# Side chains at the interface of a NEURL4 minibinder

A tryptophan on a surface loop marks one side of this binding site on human Neuralized-like protein 4 (NEURL4). The site also includes tyrosines in loops, strands bearing hydrophobic side chains and an arginine, and a short helical stretch with a lysine nearby. The binder is an 82-residue minibinder.

Target sequence: TLEFLENHGKNILLSNGNRTATRVASYNQGIVVINQPLVPQLLVQVRIDFLNRQWTSSLVLGVITCAPERLNFPASACALKRAAWLLRGRGVFHNGLKICEKFGPNLDTCPEGTILGLRLDSSGGLHLHVNGVDQGVAVPDVPQPCHALVDLYGQCEQVTIVNP

Starting binder sequence: SPEEIIEEIRKLIDEAMYLTNKGDKTKAVELLQKALDLVNKLGDTEFQKAIDDALKAIDKGNPWYAELILQHALEMAEEKSE

In silico complex, binder last:
Amino acid sequence: TLEFLENHGKNILLSNGNRTATRVASYNQGIVVINQPLVPQLLVQVRIDFLNRQWTSSLVLGVITCAPERLNFPASACALKRAAWLLRGRGVFHNGLKICEKFGPNLDTCPEGTILGLRLDSSGGLHLHVNGVDQGVAVPDVPQPCHALVDLYGQCEQVTIVNP
Amino acid sequence: SPEEIIEEIRKLIDEAMYLTNKGDKTKAVELLQKALDLVNKLGDTEFQKAIDDALKAIDKGNPWYAELILQHALEMAEEKSE
């Protein structure tokens, strides 16, 4: 069963059998990781439950390629450098660099209730799904093993893992 | 010492990013200018450029990108001081 890993950002409270993550303070320290690595045919989906519009930007979605169980998570996903491939707004980021200017919809505009999904294809390509619709390959060859990551950054204060 | 200067720069950057994320650009810019003054004392031209780029990102309403640039610059400066 998919759950958020017990090791997470300092401002996260897990609930609902570790399937719901809430950021309970500030704008950062909100990294959560899905407890099972991505494999072909596994679609990991989270629903945006709560947005606080007092903050100026929103969540980051992506994958982490180092072992997450004992990792000392930084304040935000941007500091994960080589360990992460990140989707934010319409950009794709790796190792502190924007590697794609414009991919998929703008994640900052996704309202509460939006279901965001990640899966690997058989070639190691990372796909984004939005409300069940495959947006295509964001990253063509992600190293494995990797885990899905959500950074409850800024506006995004609560997400819940949902079944496809 | 350079380590003490870098720690003060980190404190200024952290507060500026909090303010930026709350929408207080004016105060955030003031703090980043103070951080730039300290970076100038270190003579770190890469860090100087990073602060300038972060200010541009904040002006464009992109605090996540500004934080990305600044955290990278802090990490590099801390490595040089070791």
């Amino acid at each position: 069963t998919l759950e958020f890993l017990e090791n997470h950002g300092k401002n996260i409270l897990l609930s609902n059998g570790n399937r719901t993550a809430t950021r309970v303070a500030s704008y950062n320290q909100g990294i959560v990781v899905i407890n099972q690595p991505l494999v072909p045919q596994l679609l990991v989906q989270v629903r945006i439950d709560f947005l606080n519009r007092q903050w100026t930007s929103s969540l980051v979605l992506g994958v982490i390629t180092c072992a997450p169980e004992r990792l000392n998570f930084p304040a935000s996903a941007c500091a994960l450098k080589r360990a992460a491939w990140l989707l934010r707004g319409r950009g794709v980021f790796h190792n502190g660099l924007k590697i794609c200017e414009k991919f998929g919809p703008n994640l900052d505009t996704c309202p509460e209730g939006t279901i965001l999904g990640l899966r690997l294809d058989s070639s190691g390509g990372l796909h984004l799904h939005v409300n069940g619709v495959d947006q295509g390959v964001a990253v063509p060859d992600v190293p494995q093993p990797c885990h899905a990551l959500v950074d409850l950054y800024g506006q995004c204060e609560q997400v819940t893992i949902v079944n496809p | 010492s350079p380590e003490e200067i870098i720690e003060e720069i980190r404190k200024l950057i952290d507060e500026a990013m909090y303010l930026t994320n709350k929408g207080d650009k004016t105060k955030a810019v003031e703090l980043l200018q103070k951080a730039l003054d300290l970076v100038n004392k270190l003579g770190d031209t890469e860090f100087q450029k990073a602060i300038d780029d972060a200010l541009k990102a904040i002006d464009k309403g992109n605090p996540w990108y500004a934080e990305l640039i600044l955290q990278h610059a802090l990490e590099m400066a801390e490595e040089k001081s070791e």

Every complex described here is a computed model, and every binding outcome is a prediction rather than a measurement.

In the starting design, Tyr18, Asn21 and Lys22 of binder helix 1 gather around the target's Trp55. On binder helix 4, Trp64 nestles among the target's Val60, Cys78, Leu86, Arg88, Phe93 and Tyr153. Each variant is made from, and compared with, the template, meaning the best design so far.

## Helix 1 and the loop before helix 4

Q: For predicted binding to NEURL4, is leucine in place of the binder's Met17 an upgrade or a downgrade?

A: Neither; a sideways move. Methionine on helix 1 only grazes the target's Tyr27, and leucine does the same. A few contacts appear elsewhere, but exchanging hydrophobic side chains at such a marginal position seems to matter little. The template keeps Met17.

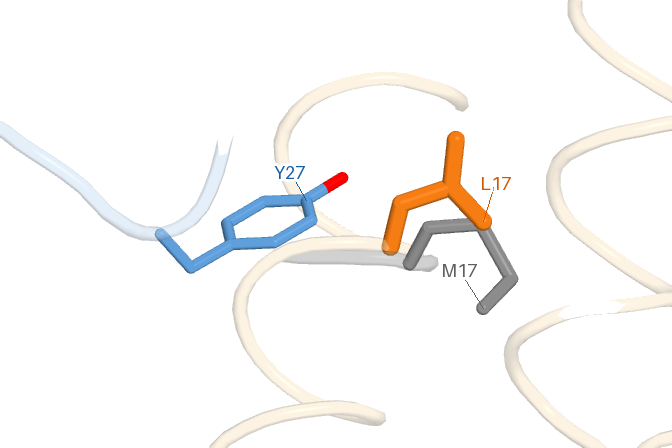
Leucine (orange) in place of the binder's Met17 (gray), with the target's Tyr27 (blue). Throughout, dashed lines are the polar contacts of just the one model drawn; only those that persist from model to model count as bonds in the text.

Q: Is the variant with aspartate in place of the binder's Asn62 predicted to be a poorer binder than the template?

A: No, it is predicted to be a far better one. Asparagine in this loop forms a hydrogen bond with the target's Arg88, whereas aspartate forms a salt bridge. The two are nearly the same size, so the gain probably comes from setting a negative charge against the positive arginine. The binder's Asn21 and Glu67 also settle against the target's Tyr153 and Cys78, respectively. Asp62 enters the template.

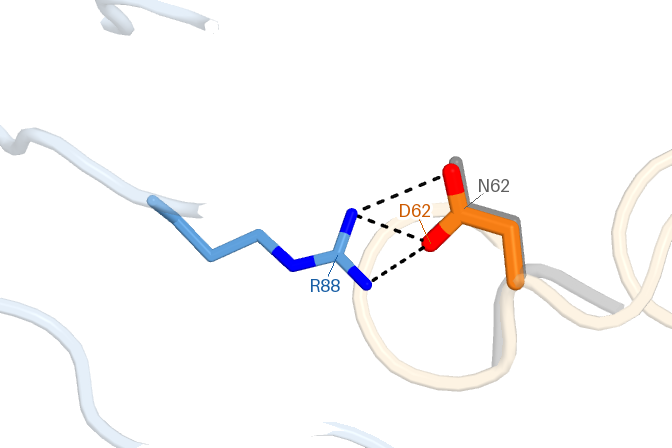
Aspartate in place of the binder's Asn62, with the target's Arg88.

## Along helix 4

Q: Is serine in place of the binder's Leu68 bad news for binding?

A: Yes, predicted binding suffers. Leucine lies across the target's Cys78, Phe93 and Gly96, while serine reaches only Cys78. The binder's Tyr65 also loses contact with the target's Phe93. A small polar side chain likely leaves this hydrophobic patch poorly covered, and Leu68 stays.

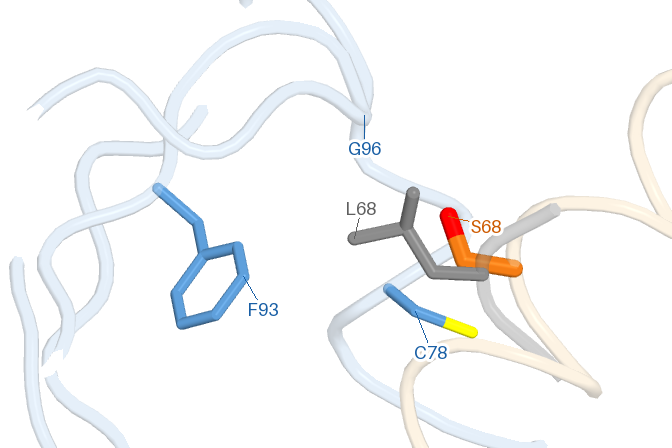
Serine in place of the binder's Leu68, with the target's Cys78, Phe93 and Gly96.

Q: Does glutamate in place of the binder's Gln71 confer improved recognition of the target?

A: No; predicted recognition is essentially unaffected. Glutamine brushes the target's Cys78, and glutamate rests against its Ala79. The new charge finds no salt bridge, which may explain why it adds so little. The template is unchanged.

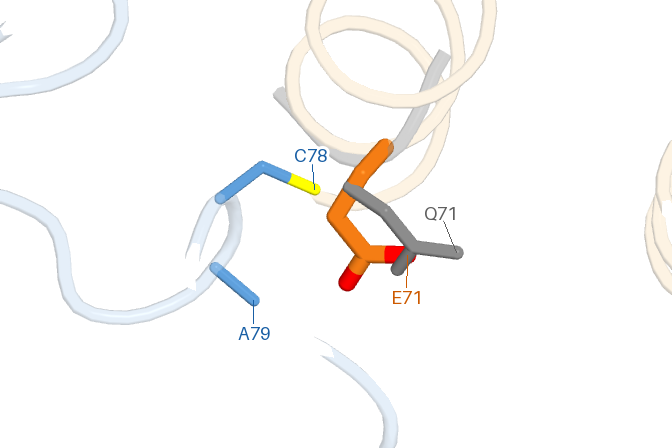
Glutamate in place of the binder's Gln71, with the target's Cys78 and Ala79.

Q: With leucine in place of its Gln71, does the binder hold onto the target any differently?

A: Not really; the modelled hold is about the same. Leucine makes only glancing contact with the target's Cys78 and Ala79, apparently burying too little surface to benefit from being hydrophobic. The mutation is not carried forward.

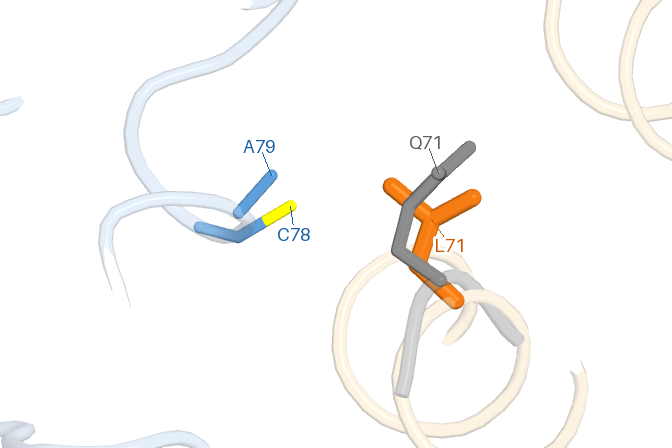
Leucine in place of the binder's Gln71, with the target's Cys78 and Ala79.

Q: Is the variant with aspartate in place of the binder's Gln71 better, worse or the same as the template for predicted binding?

A: Better. Where glutamine skims the target's Cys78, aspartate sits against its Ala79 and forms a salt bridge with its Lys81. The binder's Glu75 gives up its own bridge to that lysine. Since glutamate at position 71 brings the same charge without a benefit, the shorter side chain probably places the carboxylate more suitably. Asp71 joins the template.

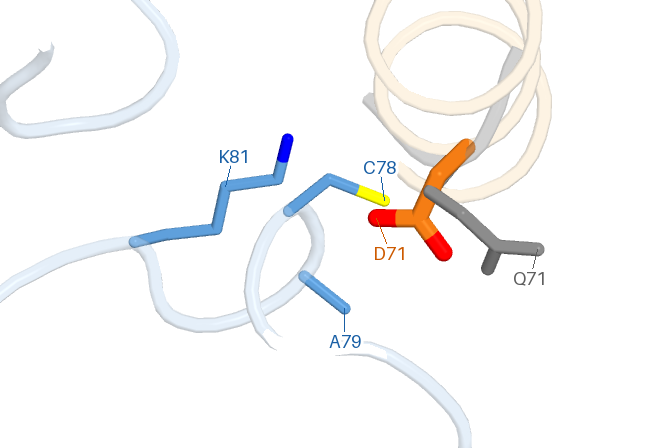
Aspartate in place of the binder's Gln71, with the target's Cys78, Ala79 and Lys81.

## Where the loop meets helix 4

Q: For predicted binding, is asparagine in place of the binder's Asp62 an upgrade or a downgrade?

A: A downgrade. Restoring the starting residue turns the salt bridge with the target's Arg88 back into a hydrogen bond. New contacts elsewhere, including one between the binder's Tyr65 and the target's Lys98, do not compensate. This supports the inference that charge matters here, and the template retains Asp62.

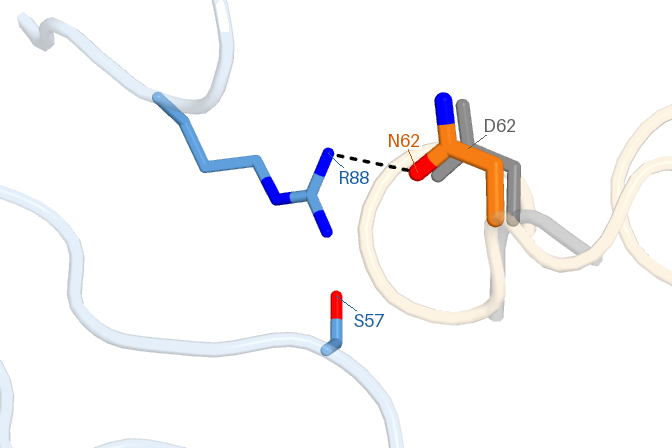
Asparagine in place of the binder's Asp62, with the target's Ser57 and Arg88.

Q: Does glutamine in place of the binder's Pro63 make a poorer binder than the template?

A: Yes, it is predicted to be poorer. Proline, at the start of helix 4, lightly touches the target's Thr56, Ser57 and Tyr153, and glutamine gains a hydrogen bond to Thr56. The contacts therefore do not explain the loss. One possibility is that proline's rigid ring helps set the beginning of the helix, between the binder's Asp62 and Trp64. Pro63 stays.

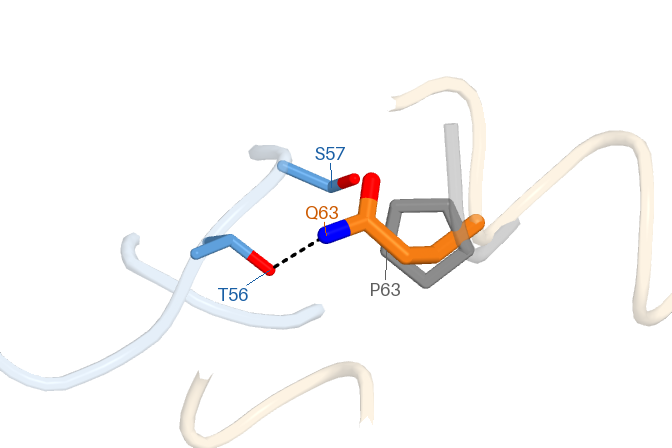
Glutamine in place of the binder's Pro63, with the target's Thr56 and Ser57.

## Across helices 1 and 4

Q: Is asparagine in place of the binder's Thr20, together with isoleucine in place of its Asp71, bad news for binding?

A: Yes, computed binding suffers. On helix 1, asparagine grazes the target's Thr56 much as threonine does. On helix 4, isoleucine keeps the contact with the target's Ala79 but cannot form a salt bridge with its Lys81, which pairs with the binder's Glu75 again. Losing the aspartate is a plausible cause, though neither mutation is tested alone. Neither is kept.

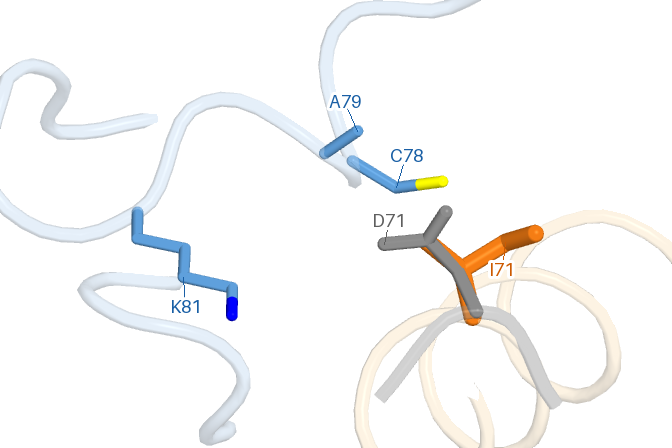
Isoleucine in place of the binder's Asp71, with the target's Cys78, Ala79 and Lys81.

Q: Do leucine in place of the binder's Tyr18 and serine in place of its Asn21 improve recognition of the target?

A: No, predicted recognition worsens. Both new helix 1 residues still lean on the target's Tyr27 and Trp55. Serine adds a backbone-mediated hydrogen bond with the target's Thr56, but loses asparagine's packing and hydrogen bond with the target's Tyr153. That loss could be responsible, as could the removal of an aromatic ring at binder position 18. The template keeps Tyr18 and Asn21.

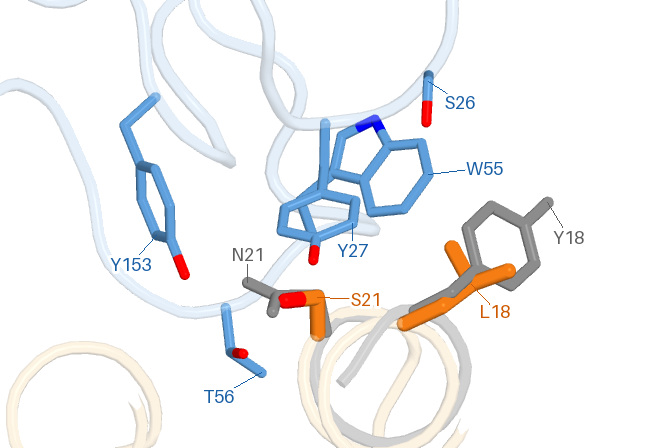
Leucine and serine in place of the binder's Tyr18 and Asn21, with the target's Ser26, Tyr27, Trp55, Thr56 and Tyr153.

Q: With aspartate in place of its Leu68, does the binder hold onto the target any differently?

A: Yes, its modelled hold is far weaker. Aspartate keeps contact with the target's Cys78 and gains a salt bridge with its Lys81, but abandons its Phe93 and Gly96. Along helix 4, the binder's Trp64, Tyr65 and Asp71 lose their respective contacts with the target's Leu86, Phe93 and Ala79. Putting a charge on this hydrophobic patch probably costs much more than the bridge returns. Leu68 remains.

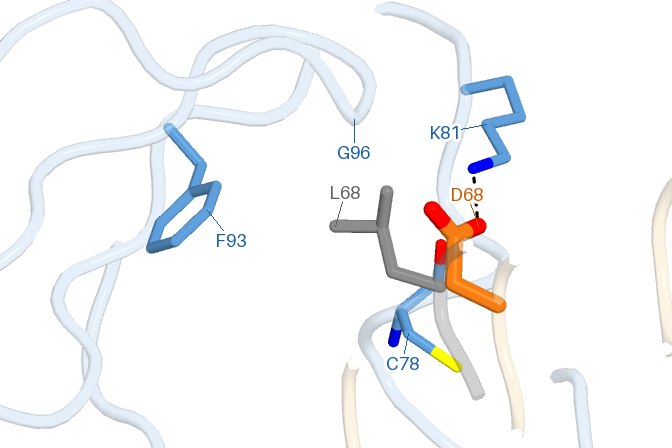
Aspartate in place of the binder's Leu68, with the target's Cys78, Lys81, Phe93 and Gly96.

Q: With serine in place of the binder's Thr20 and glutamine in place of its Asn21, is predicted binding better, worse or the same?

A: Better. Serine makes a backbone-mediated hydrogen bond with the target's Thr56, which threonine only brushes. Glutamine preserves asparagine's contacts with the target's Tyr27, Trp55, Thr56 and Tyr153, and adds hydrogen bonding to Thr56 and to Ser57, including that residue's backbone. Its extra length plausibly carries the amide further into this target loop, but the credit cannot be divided between the mutations. Both enter the template.

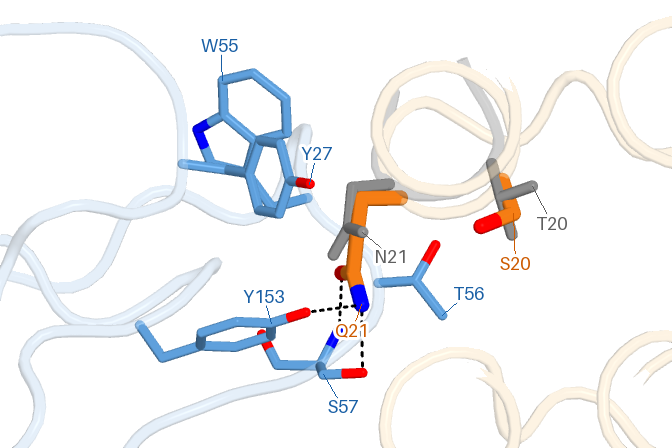
Serine and glutamine in place of the binder's Thr20 and Asn21, with the target's Tyr27, Trp55, Thr56, Ser57 and Tyr153.

Q: Is glutamate in place of the binder's His72 an upgrade or a downgrade for predicted binding?

A: Neither; it comes out about level. Histidine on helix 4 scarcely reaches the target's Lys81, whereas glutamate forms a salt bridge with it. That lysine already pairs with the binder's Asp71, so another acidic partner may have little to offer. His72 stays.

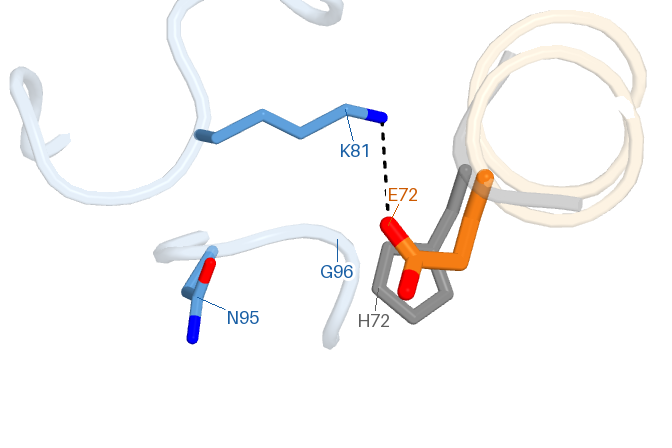
Glutamate in place of the binder's His72, with the target's Lys81, Asn95 and Gly96.

Q: Is the variant with phenylalanine in place of the binder's Gln21 a poorer binder than the template?

A: Yes, it is predicted to be far poorer. The ring lies against the target's Tyr27, Thr56, Ser57 and Tyr153, and this position's backbone hydrogen bonding with Thr56 survives. However, the contact with the target's Trp55 and the hydrogen bonds to its Ser57 and Tyr153 disappear. The binder's Ser20, Trp64 and Tyr65 lose contacts too, suggesting that the bulky ring both removes polar interactions and unsettles the wider interface. Gln21 is retained.

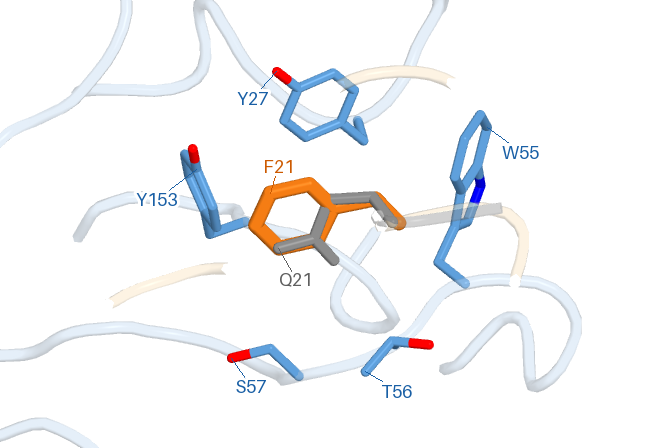
Phenylalanine in place of the binder's Gln21, with the target's Tyr27, Trp55, Thr56, Ser57 and Tyr153.

## The whole interface

The best design in the series carries Ser20, Gln21, Asp62 and Asp71. It is predicted to bind far better than the starting design, and its interface is modelled with confidence.

Final binder sequence: SPEEIIEEIRKLIDEAMYLSQKGDKTKAVELLQKALDLVNKLGDTEFQKAIDDALKAIDKGDPWYAELILDHALEMAEEKSE

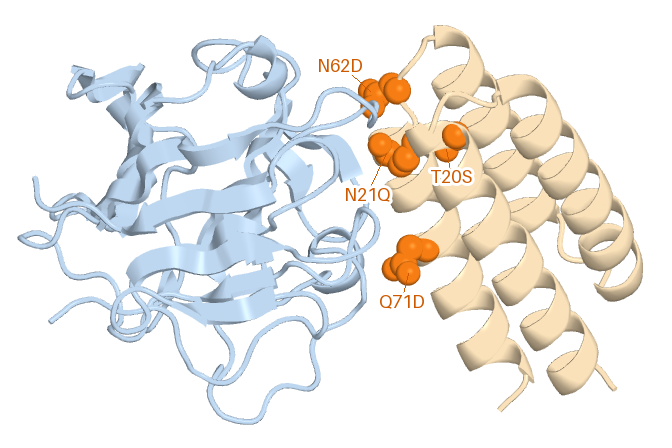
The final complex, with NEURL4 in pale blue, the binder in pale orange and the side chains that differ from the start as orange spheres.

On binder helix 1, the predictions favor Ser20 together with Gln21, whose amide can form hydrogen bonds with the target's Ser57 and Tyr153. The binder's Tyr18 and Lys22 sit against the target's Trp55, and its Trp64 fills a largely hydrophobic hollow, although no variant isolates their contributions.

In the binder's loop and helix 4, the predictions favor short acidic side chains opposite the target's positive charges: Asp62 facing Arg88, and Asp71 facing Lys81. They also favor proline at binder position 63, and a hydrophobic leucine at 68 to cover the target's Cys78, Phe93 and Gly96.

They weigh against a small polar or acidic residue at binder position 68, a bulky aromatic ring at 21 and loss of the charge at 62. An added salt bridge or hydrogen bond does not ensure better predicted binding, particularly when its partner is already engaged or it comes at the expense of hydrophobic packing.